The starting design is a nanobody against protein-L-isoaspartate O-methyltransferase from Halarsenatibacteraceae. Its CDR3 lies along the target's loops, held by backbone hydrogen bonds, while CDR1, CDR2 and framework aromatics touch the surrounding surface.

Target sequence: MREKYRQAREEMIENQLKRRGIDDGKILEAFRQVPRHEFVPEKNRHKAYRDHPLPIGEEQTISQPYIVAYMMEKIKPEGDNRLLEVGSGCGYVLALLAEIAAEVYGVERRSSLVEMSRKNLKDLGYDLEIKHGDGTRGWSEKSPFDGIIVSAAAGKIPDHLKKQLAIGGRMIIPISRKVFQQQLVLVKRTGGGRYDTRKLNPVRFVPLLEGKE

Starting nanobody: QVQLQESGGGLEQAGDSLRLSCAASGLTFGSYMTGWFRQAPGKEREFVAYIIETSGDTYYTNSVKGRFTISRDNAKNTVYLQMNSLKPEDTAVYYCARVLLNIMVDPDDDGEYWGQGTQVTVSS

The two are predicted to dock like this:
């Protein structure tokens, strides 16, 4: 069957992304190429392109399209980049990043999500490495990273993740001040041991938990 | 529109148990976490426990670990707080809150919903 969600995906790009100020052509094209509905169970596919996160199984959530695009725009991905997503979930953000960057890596703490994301990505023709591991420790063997997206909220910026940024690299991470009160933070590594930190918009993500399951 | 209704509060003696319920109705589209907060007289509202509705992951404030258990019944769209080994310090109005996850927070609709509260009183 020809892809029946193409119109819905174009409307998502126009109404949820462009209208809200997402104007990076590489990012917009990545959203156009990645079939979000393929990361969502069949029963919920008709909701895949709405301006909301979705449960994608009993244990999983696919994030709001706008927050994903916003976070990607803040790390300014380029074709020669090495990128990491912490909390890679179903693999949707990994696929989006892979449309832009040469090397994309994921860390996910839940083994069931690692297996699901590997299947989703393989079925769509992406060959990406995903580590079953503690996201707060990043993936030092693959570092340094030009960009890090953290799709879960931490109490403070994890030192392991900061150290894994390349000089000039950017990390976008939700930081929790109180339960239910989080703010997106952009970290740029400006030199050896030097970082510029900026507070951005209020957000709400699942907690970044230590360890793995 | 989302509505939360707490129930199960009451007067107990130290060492006893009590189970609170938080029933949700209305909009269920999205992915949520549900948490319990409490407010003792003259004190600020404090976090007690939460559950991530999709994953079942839980978290507890230190003073209740090992005594309280948060759980969810998917069929009833209800979250429970089982409170064992109650102490007088647990006396408070208990509120449930349900928040939409993995979003940019919109000032006009922040995806955050609160119940009216239920009183728990623990006598020594």
């Amino acid at each position: 069957m020809r892809e029946k969600y193409r119109q819905a995906r174009e409307e998502m790009i126009e109404n949820q992304l462009k209208r809200r100020g997402i104007d990076d052509g590489k990012i917009l094209e990545a959203f156009r190429q990645v079939p979000r509905h393929e990361f969502v169970p069949e029963k919920n596919r008709h909701k895949a392109y709405r301006d909301h996160p979705l449960p994608i199984g009993e244990e999983q959530t696919i994030s709001q399209p706008y927050i994903v695009a916003y976070m990607m725009e803040k790390i300014k991905p380029e074709g020669d980049n090495r990128l990491l997503e912490v909390g890679s979930g179903c693999g949707y953000v990994l696929a989006l990043l892979a449309e832009i960057a040469a090397e994309v890596y994921g860390v996910e703490r839940r083994s069931s999500l690692v297996e699901m994301s590997r299947k989703n990505l393989k079925d769509l023709g992406y060959d990406l490495e995903i580590k079953h591991g503690d996201g707060t420790r990043g993936w030092s063997e693959k570092s340094p990273f030009d960009g890090i997206i953290v799709s879960a909220a931490a109490g403070k910026i994890p030192d392991h993740l900061k150290k894994q940024l390349a000089i000039g690299g950017r990390m976008i991470i939700p930081i929790s001040r109180k339960v239910f009160q989080q703010q997106l933070v952009l970290v740029k590594r400006t030199g050896g041991g030097r970082y510029d930190t900026r507070k951005l918009n209020p957000v709400r993500f699942v907690p970044l938990l230590e360890g793995k399951e | 529109q989302v509505q939360l209704q707490e129930s199960g509060g009451g007067l107990e003696q130290a060492g006893d148990s009590l189970r609170l319920s938080c029933a949700a109705s209305g909009l269920t589209f999205g992915s949520y976490m549900t948490g319990w907060f409490r407010q003792a007289p003259g004190k600020e509202r404090e976090f007690v426990a939460y559950i991530i509705e999709t994953s079942g992951d839980t978290y507890y404030t230190n003073s209740v670990k090992g005594r309280f258990t948060i759980s969810r019944d998917n069929a009833k769209n209800t979250v429970y707080l089982q409170m064992n080994s109650l102490k007088p310090e647990d006396t408070a109005v208990y509120y449930c809150a349900r928040v939409l996850l993995n979003i940019m927070v919109d000032p006009d609709d922040d995806g955050e919903y609160w119940g009216q509260g239920t009183q728990v009183t623990v006598s020594s």

Numbering is sequential along each chain, with no antibody scheme, and residues belong to the binder unless marked as the target's. All structures here are computed, so every effect on binding is a prediction, not a measurement.

## Variant 1

What happens with S55D in CDR2 and L100P in CDR3?

Prediction: The modelled interface deteriorates. D55 gains a salt bridge to target R110, but P100 loses leucine's packing against target P53 and its backbone hydrogen bond to target R204. Those losses may outweigh the new charge pair.

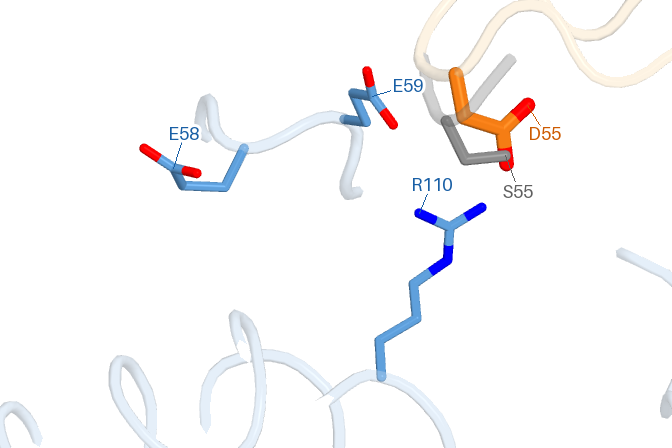
S55D beside target E58, E59 and R110, with the old side chain gray, the new one orange and target residues blue. Throughout, dashed lines are the polar contacts of just the one model drawn; some don't hold up in repeat predictions, and the text doesn't count them.

## Variant 2

How does Y50M in CDR2 fare alongside L100E?

Prediction: The pair is predicted to be neutral, and the parent stays. M50 trades target P207 for F180 while still touching V179. E100 preserves leucine's contacts and adds a hydrogen bond to target H52, suggesting that this position can accept a flexible, charged side chain.

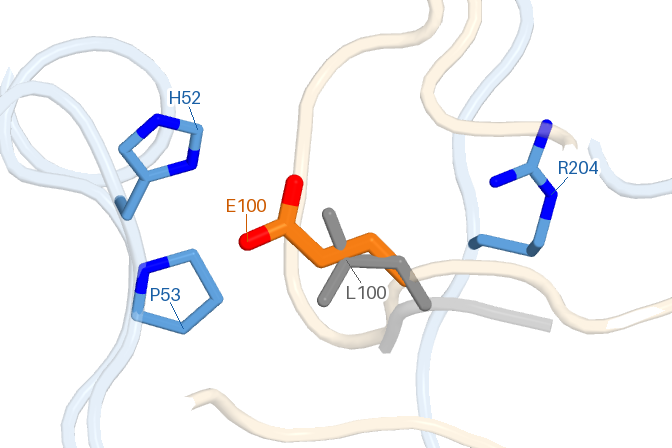
L100E with target H52, P53 and R204.

## Variant 3

What do F29L in CDR1 and T54L in CDR2 do together?

Prediction: They are predicted to be advantageous, and this variant becomes the parent. F29 rested against target K47, H52 and L54; leucine instead meets target P55 and bonds through its backbone to target H52. The binder's new L54 reaches target Q60 as well as E59. Either mutation could be responsible.

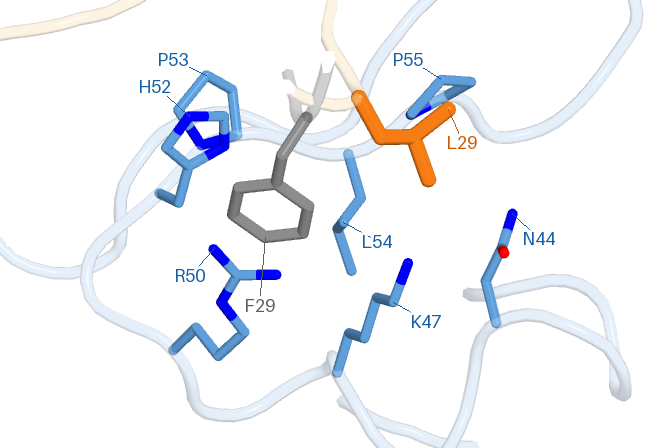
F29L among target K47, H52, L54 and P55.

## Variant 4

What follows from S55I with V105Q in CDR3?

Prediction: This combination is expected to be damaging. Position 55 only grazes the target before and after, and Q105 retains valine's contacts with target P202, V203 and R204. The contacts do not explain the decline.

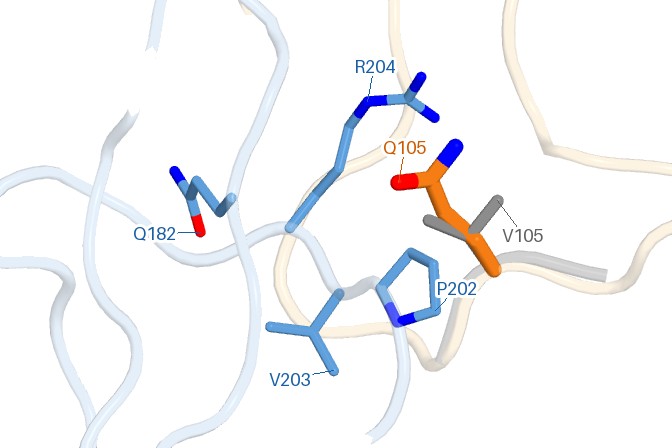
V105Q near target Q182, P202, V203 and R204.

## Variant 5

What if V99A and M104A shorten two CDR3 side chains?

Prediction: The modelled interface improves, and both mutations carry forward. A99 still touches target F180 and R204. A104 gives up target Y70 and N201 but keeps Y66, I67 and the backbone bond to Q64. Nearby, L100 recovers a backbone bond to target R204 that was lost in variant 3, so less bulk may let the loop settle.

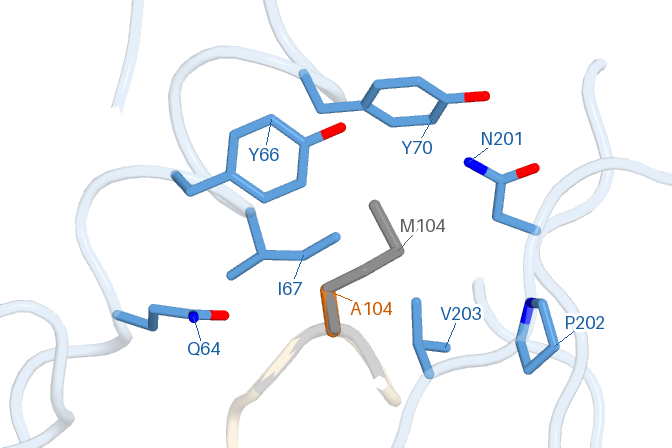
M104A with target Q64, Y66, I67, Y70 and N201.

## Variant 6

How does CDR3 respond to L100Y and G111S?

Prediction: The pair is predicted to be strongly deleterious. S111 gains a hydrogen bond to target R204, but Y100 loses leucine's packing on target H52 and P53. T28 and L29 also lose their hydrogen bonds to that histidine, perhaps because the aromatic ring disturbs CDR1.

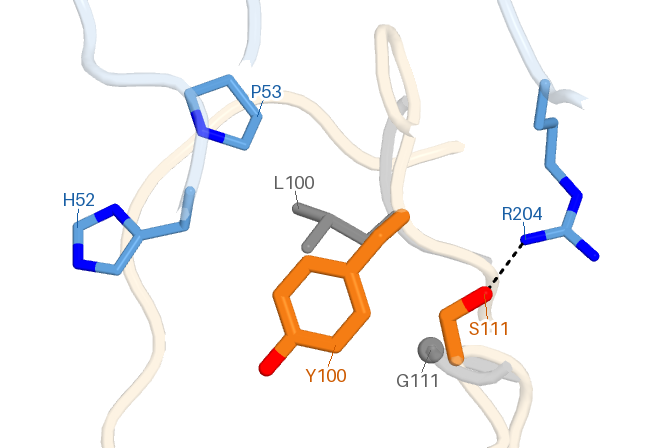
L100Y and G111S beside target H52, P53 and R204.

## Variant 7

What comes of T28G in CDR1 and L54W in CDR2?

Prediction: Together they are predicted to be damaging. Glycine removes threonine's hydrogen bond and packing with target H52. Tryptophan, though larger than leucine, touches target E59 but no longer Q60. Both losses could matter.

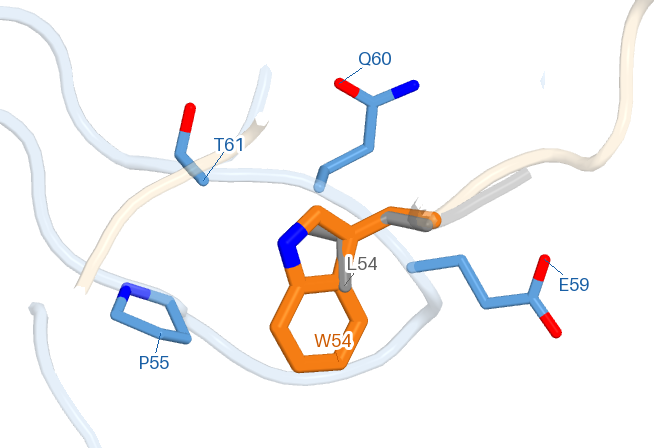
L54W near target P55, E59, Q60 and T61.

## Variant 8

What does A99Y do by itself?

Prediction: The modelled interface deteriorates. Tyrosine touches target F180 and R204, as alanine did, but target F180 exchanges its contacts with A97 and E112 for F47 and Y50. A bulky residue seems to rearrange the packing around this exposed ring.

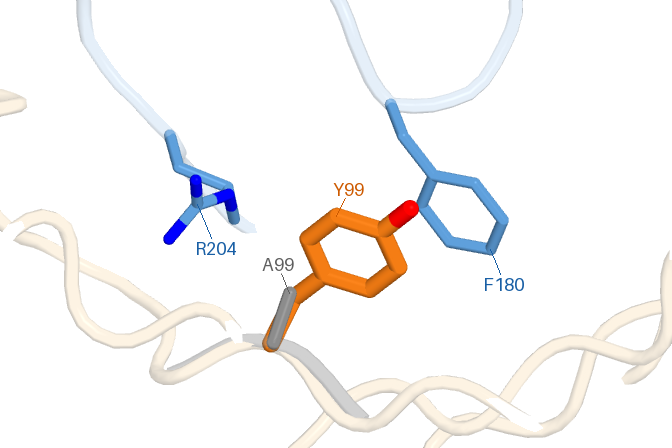
A99Y with target F180 and R204.

## Variant 9

Does I103V, in the middle of CDR3, make a difference?

Prediction: It is predicted to be tolerated, with no clear gain, so the parent keeps isoleucine. Valine, also branched and hydrophobic, preserves the packing on target P53 and Q64 and the backbone pairing with target R204. The extra carbon appears dispensable.

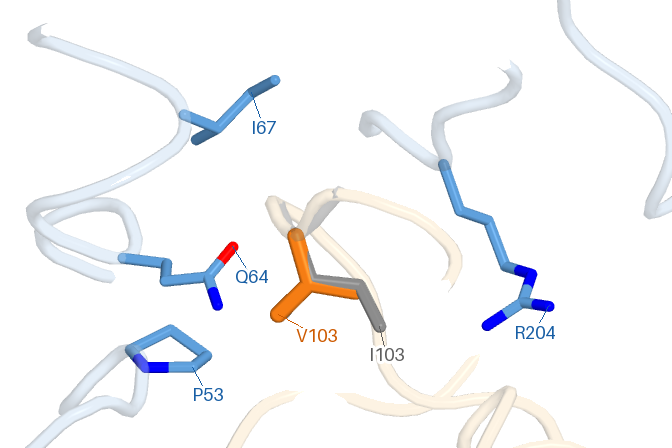
I103V among target P53, Q64, I67 and R204.

## Variant 10

How does L100W fare alone?

Prediction: This mutation is predicted to be deleterious. Tryptophan keeps leucine's contacts with target H52, P53 and R204, yet T28 and L29 lose their hydrogen bonds to target H52. This echoes the tyrosine variant and suggests that a large ring here comes at CDR1's expense.

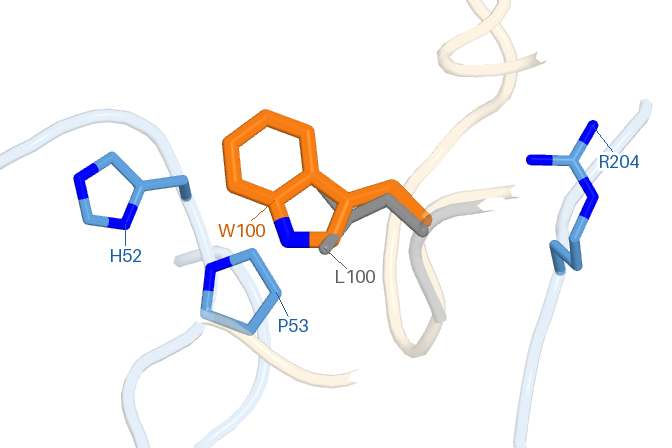
L100W beside target H52, P53 and R204.

## Variant 11

What happens when L29S accompanies the reversion A99V?

Prediction: The modelled interface deteriorates. The small, polar S29 loses leucine's packing on target P55 and the backbone bond to target H52. V99 keeps alanine's partners, but L100 loses its bond to target R204, as in the previous parent, which also had valine.

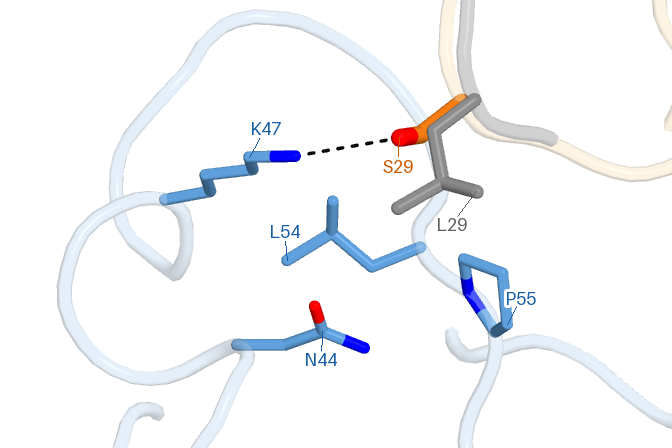
L29S near target N44, K47, L54 and P55.

## Variant 12

What is the effect of A99I and N102A in CDR3?

Prediction: They are predicted to be severely damaging. A102 retains backbone pairing with target Q64 and R204, but cannot make asparagine's hydrogen bonds to target T61 and the backbone of target V206. Losing that amide is a plausible cause, although I99, still against target F180 and R204, adds bulk that may contribute.

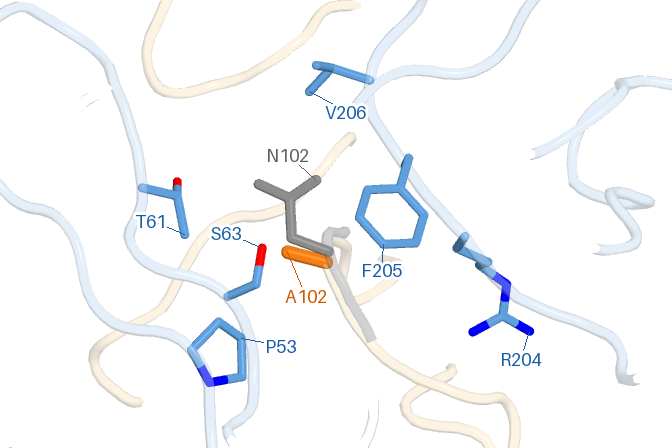
N102A among target T61, S63, R204, F205 and V206.

## Variant 13

Where do G30N in CDR1 and A99L lead?

Prediction: The result is expected to be deleterious. N30 packs against target P55, which glycine only brushed, but L29 loses that contact, and the CDR1 hydrogen bonds to target H52 disappear. L99 keeps alanine's partners. A shifted CDR1, crowding at 99, or both could account for it.

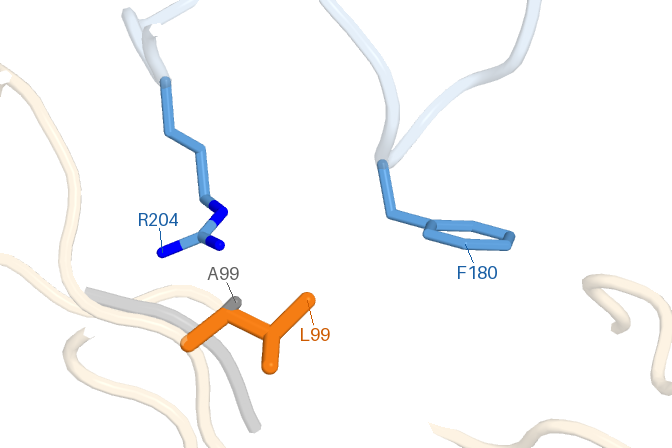
A99L with target F180 and R204.

## Variant 14

What about S55T combined with I103P?

Prediction: The modelled interface deteriorates sharply. T55 gains packing on target E59, while P103 loses target P53 and Q64 and the backbone bond to target R204. Proline has no backbone NH to donate, which probably breaks that pairing. CDR1 also loses its hydrogen bonds to target H52.

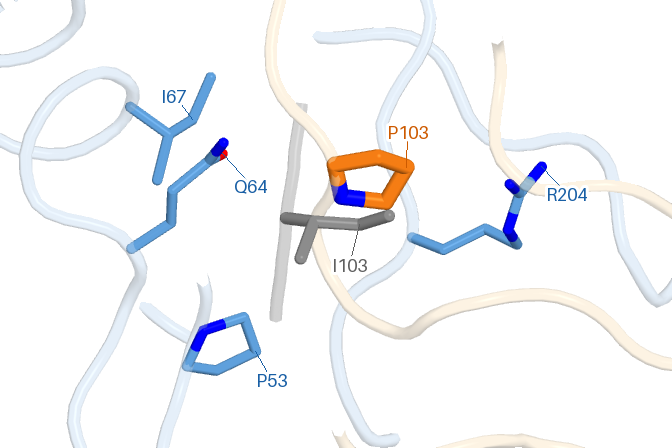
I103P among target P53, Q64, I67 and R204.

## Variant 15

What does V105G change?

Prediction: Glycine is predicted to be damaging. The backbone bond to target P202 survives, but valine's packing against target P202, V203 and R204 vanishes. The side chain appears to matter, through contact or by restraining the loop.

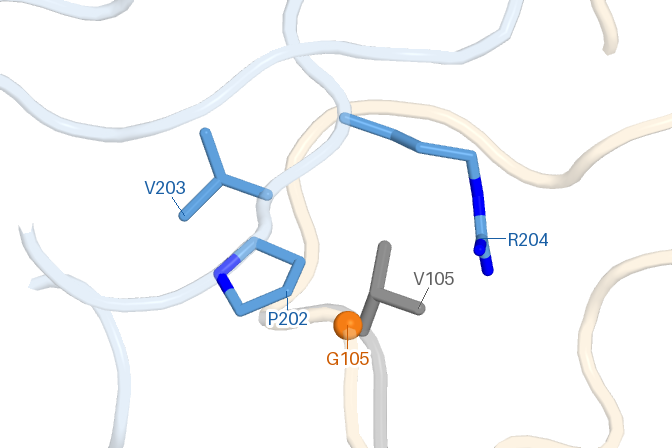
V105G beside target P202, V203 and R204.

## Variant 16

How does G111N in CDR3 fare alone?

Prediction: It is predicted to be beneficial and is kept. Asparagine, like glycine, makes only glancing contact with target R204, so the contacts leave the gain unexplained.

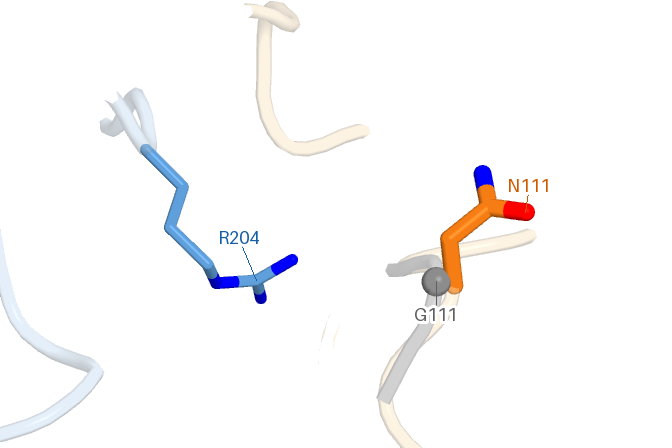
G111N near target R204.

## What the target favors

The best design carries F29L, T54L, V99A, M104A and G111N. Its modelled interface is much better than the starting one and is predicted with confidence.

Final nanobody: QVQLQESGGGLEQAGDSLRLSCAASGLTLGSYMTGWFRQAPGKEREFVAYIIELSGDTYYTNSVKGRFTISRDNAKNTVYLQMNSLKPEDTAVYYCARALLNIAVDPDDDNEYWGQGTQVTVSS

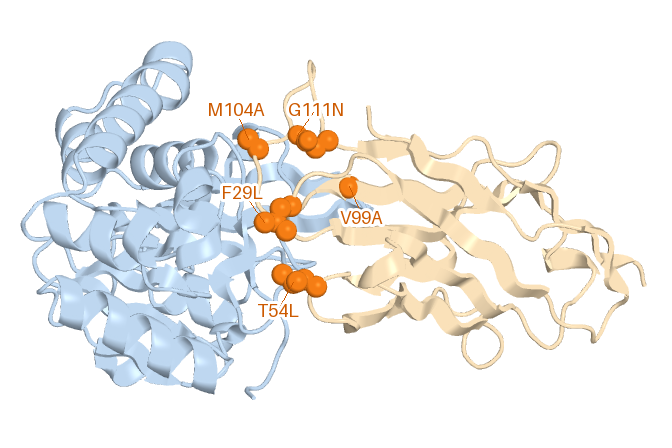
The final complex, with the target pale blue, the binder pale orange and the mutated side chains as orange spheres.

The predictions favor a CDR3 whose backbone pairs with target Q64, P202 and R204. Along it, they prefer asparagine at 102 for hydrogen bonding, isoleucine or valine at 103, and valine at 105. Alanine suits 99 and 104, though the two arrived together, and asparagine is preferred over glycine at 111. Position 100 takes leucine and apparently glutamate.

Around this core, T28 and L29 hold target H52 and P55, and the binder's L54 meets target E59 and Q60. Framework aromatics cover the hydrophobic target V179 and F180, while E112 forms a salt bridge with target R204.

The predictions disfavor larger residues at 99, aromatic rings at 100 and glycine at 105. On evidence from paired mutations only, they also argue against proline at 100 or 103 and against trimming the side chains at 28, 29 or 102.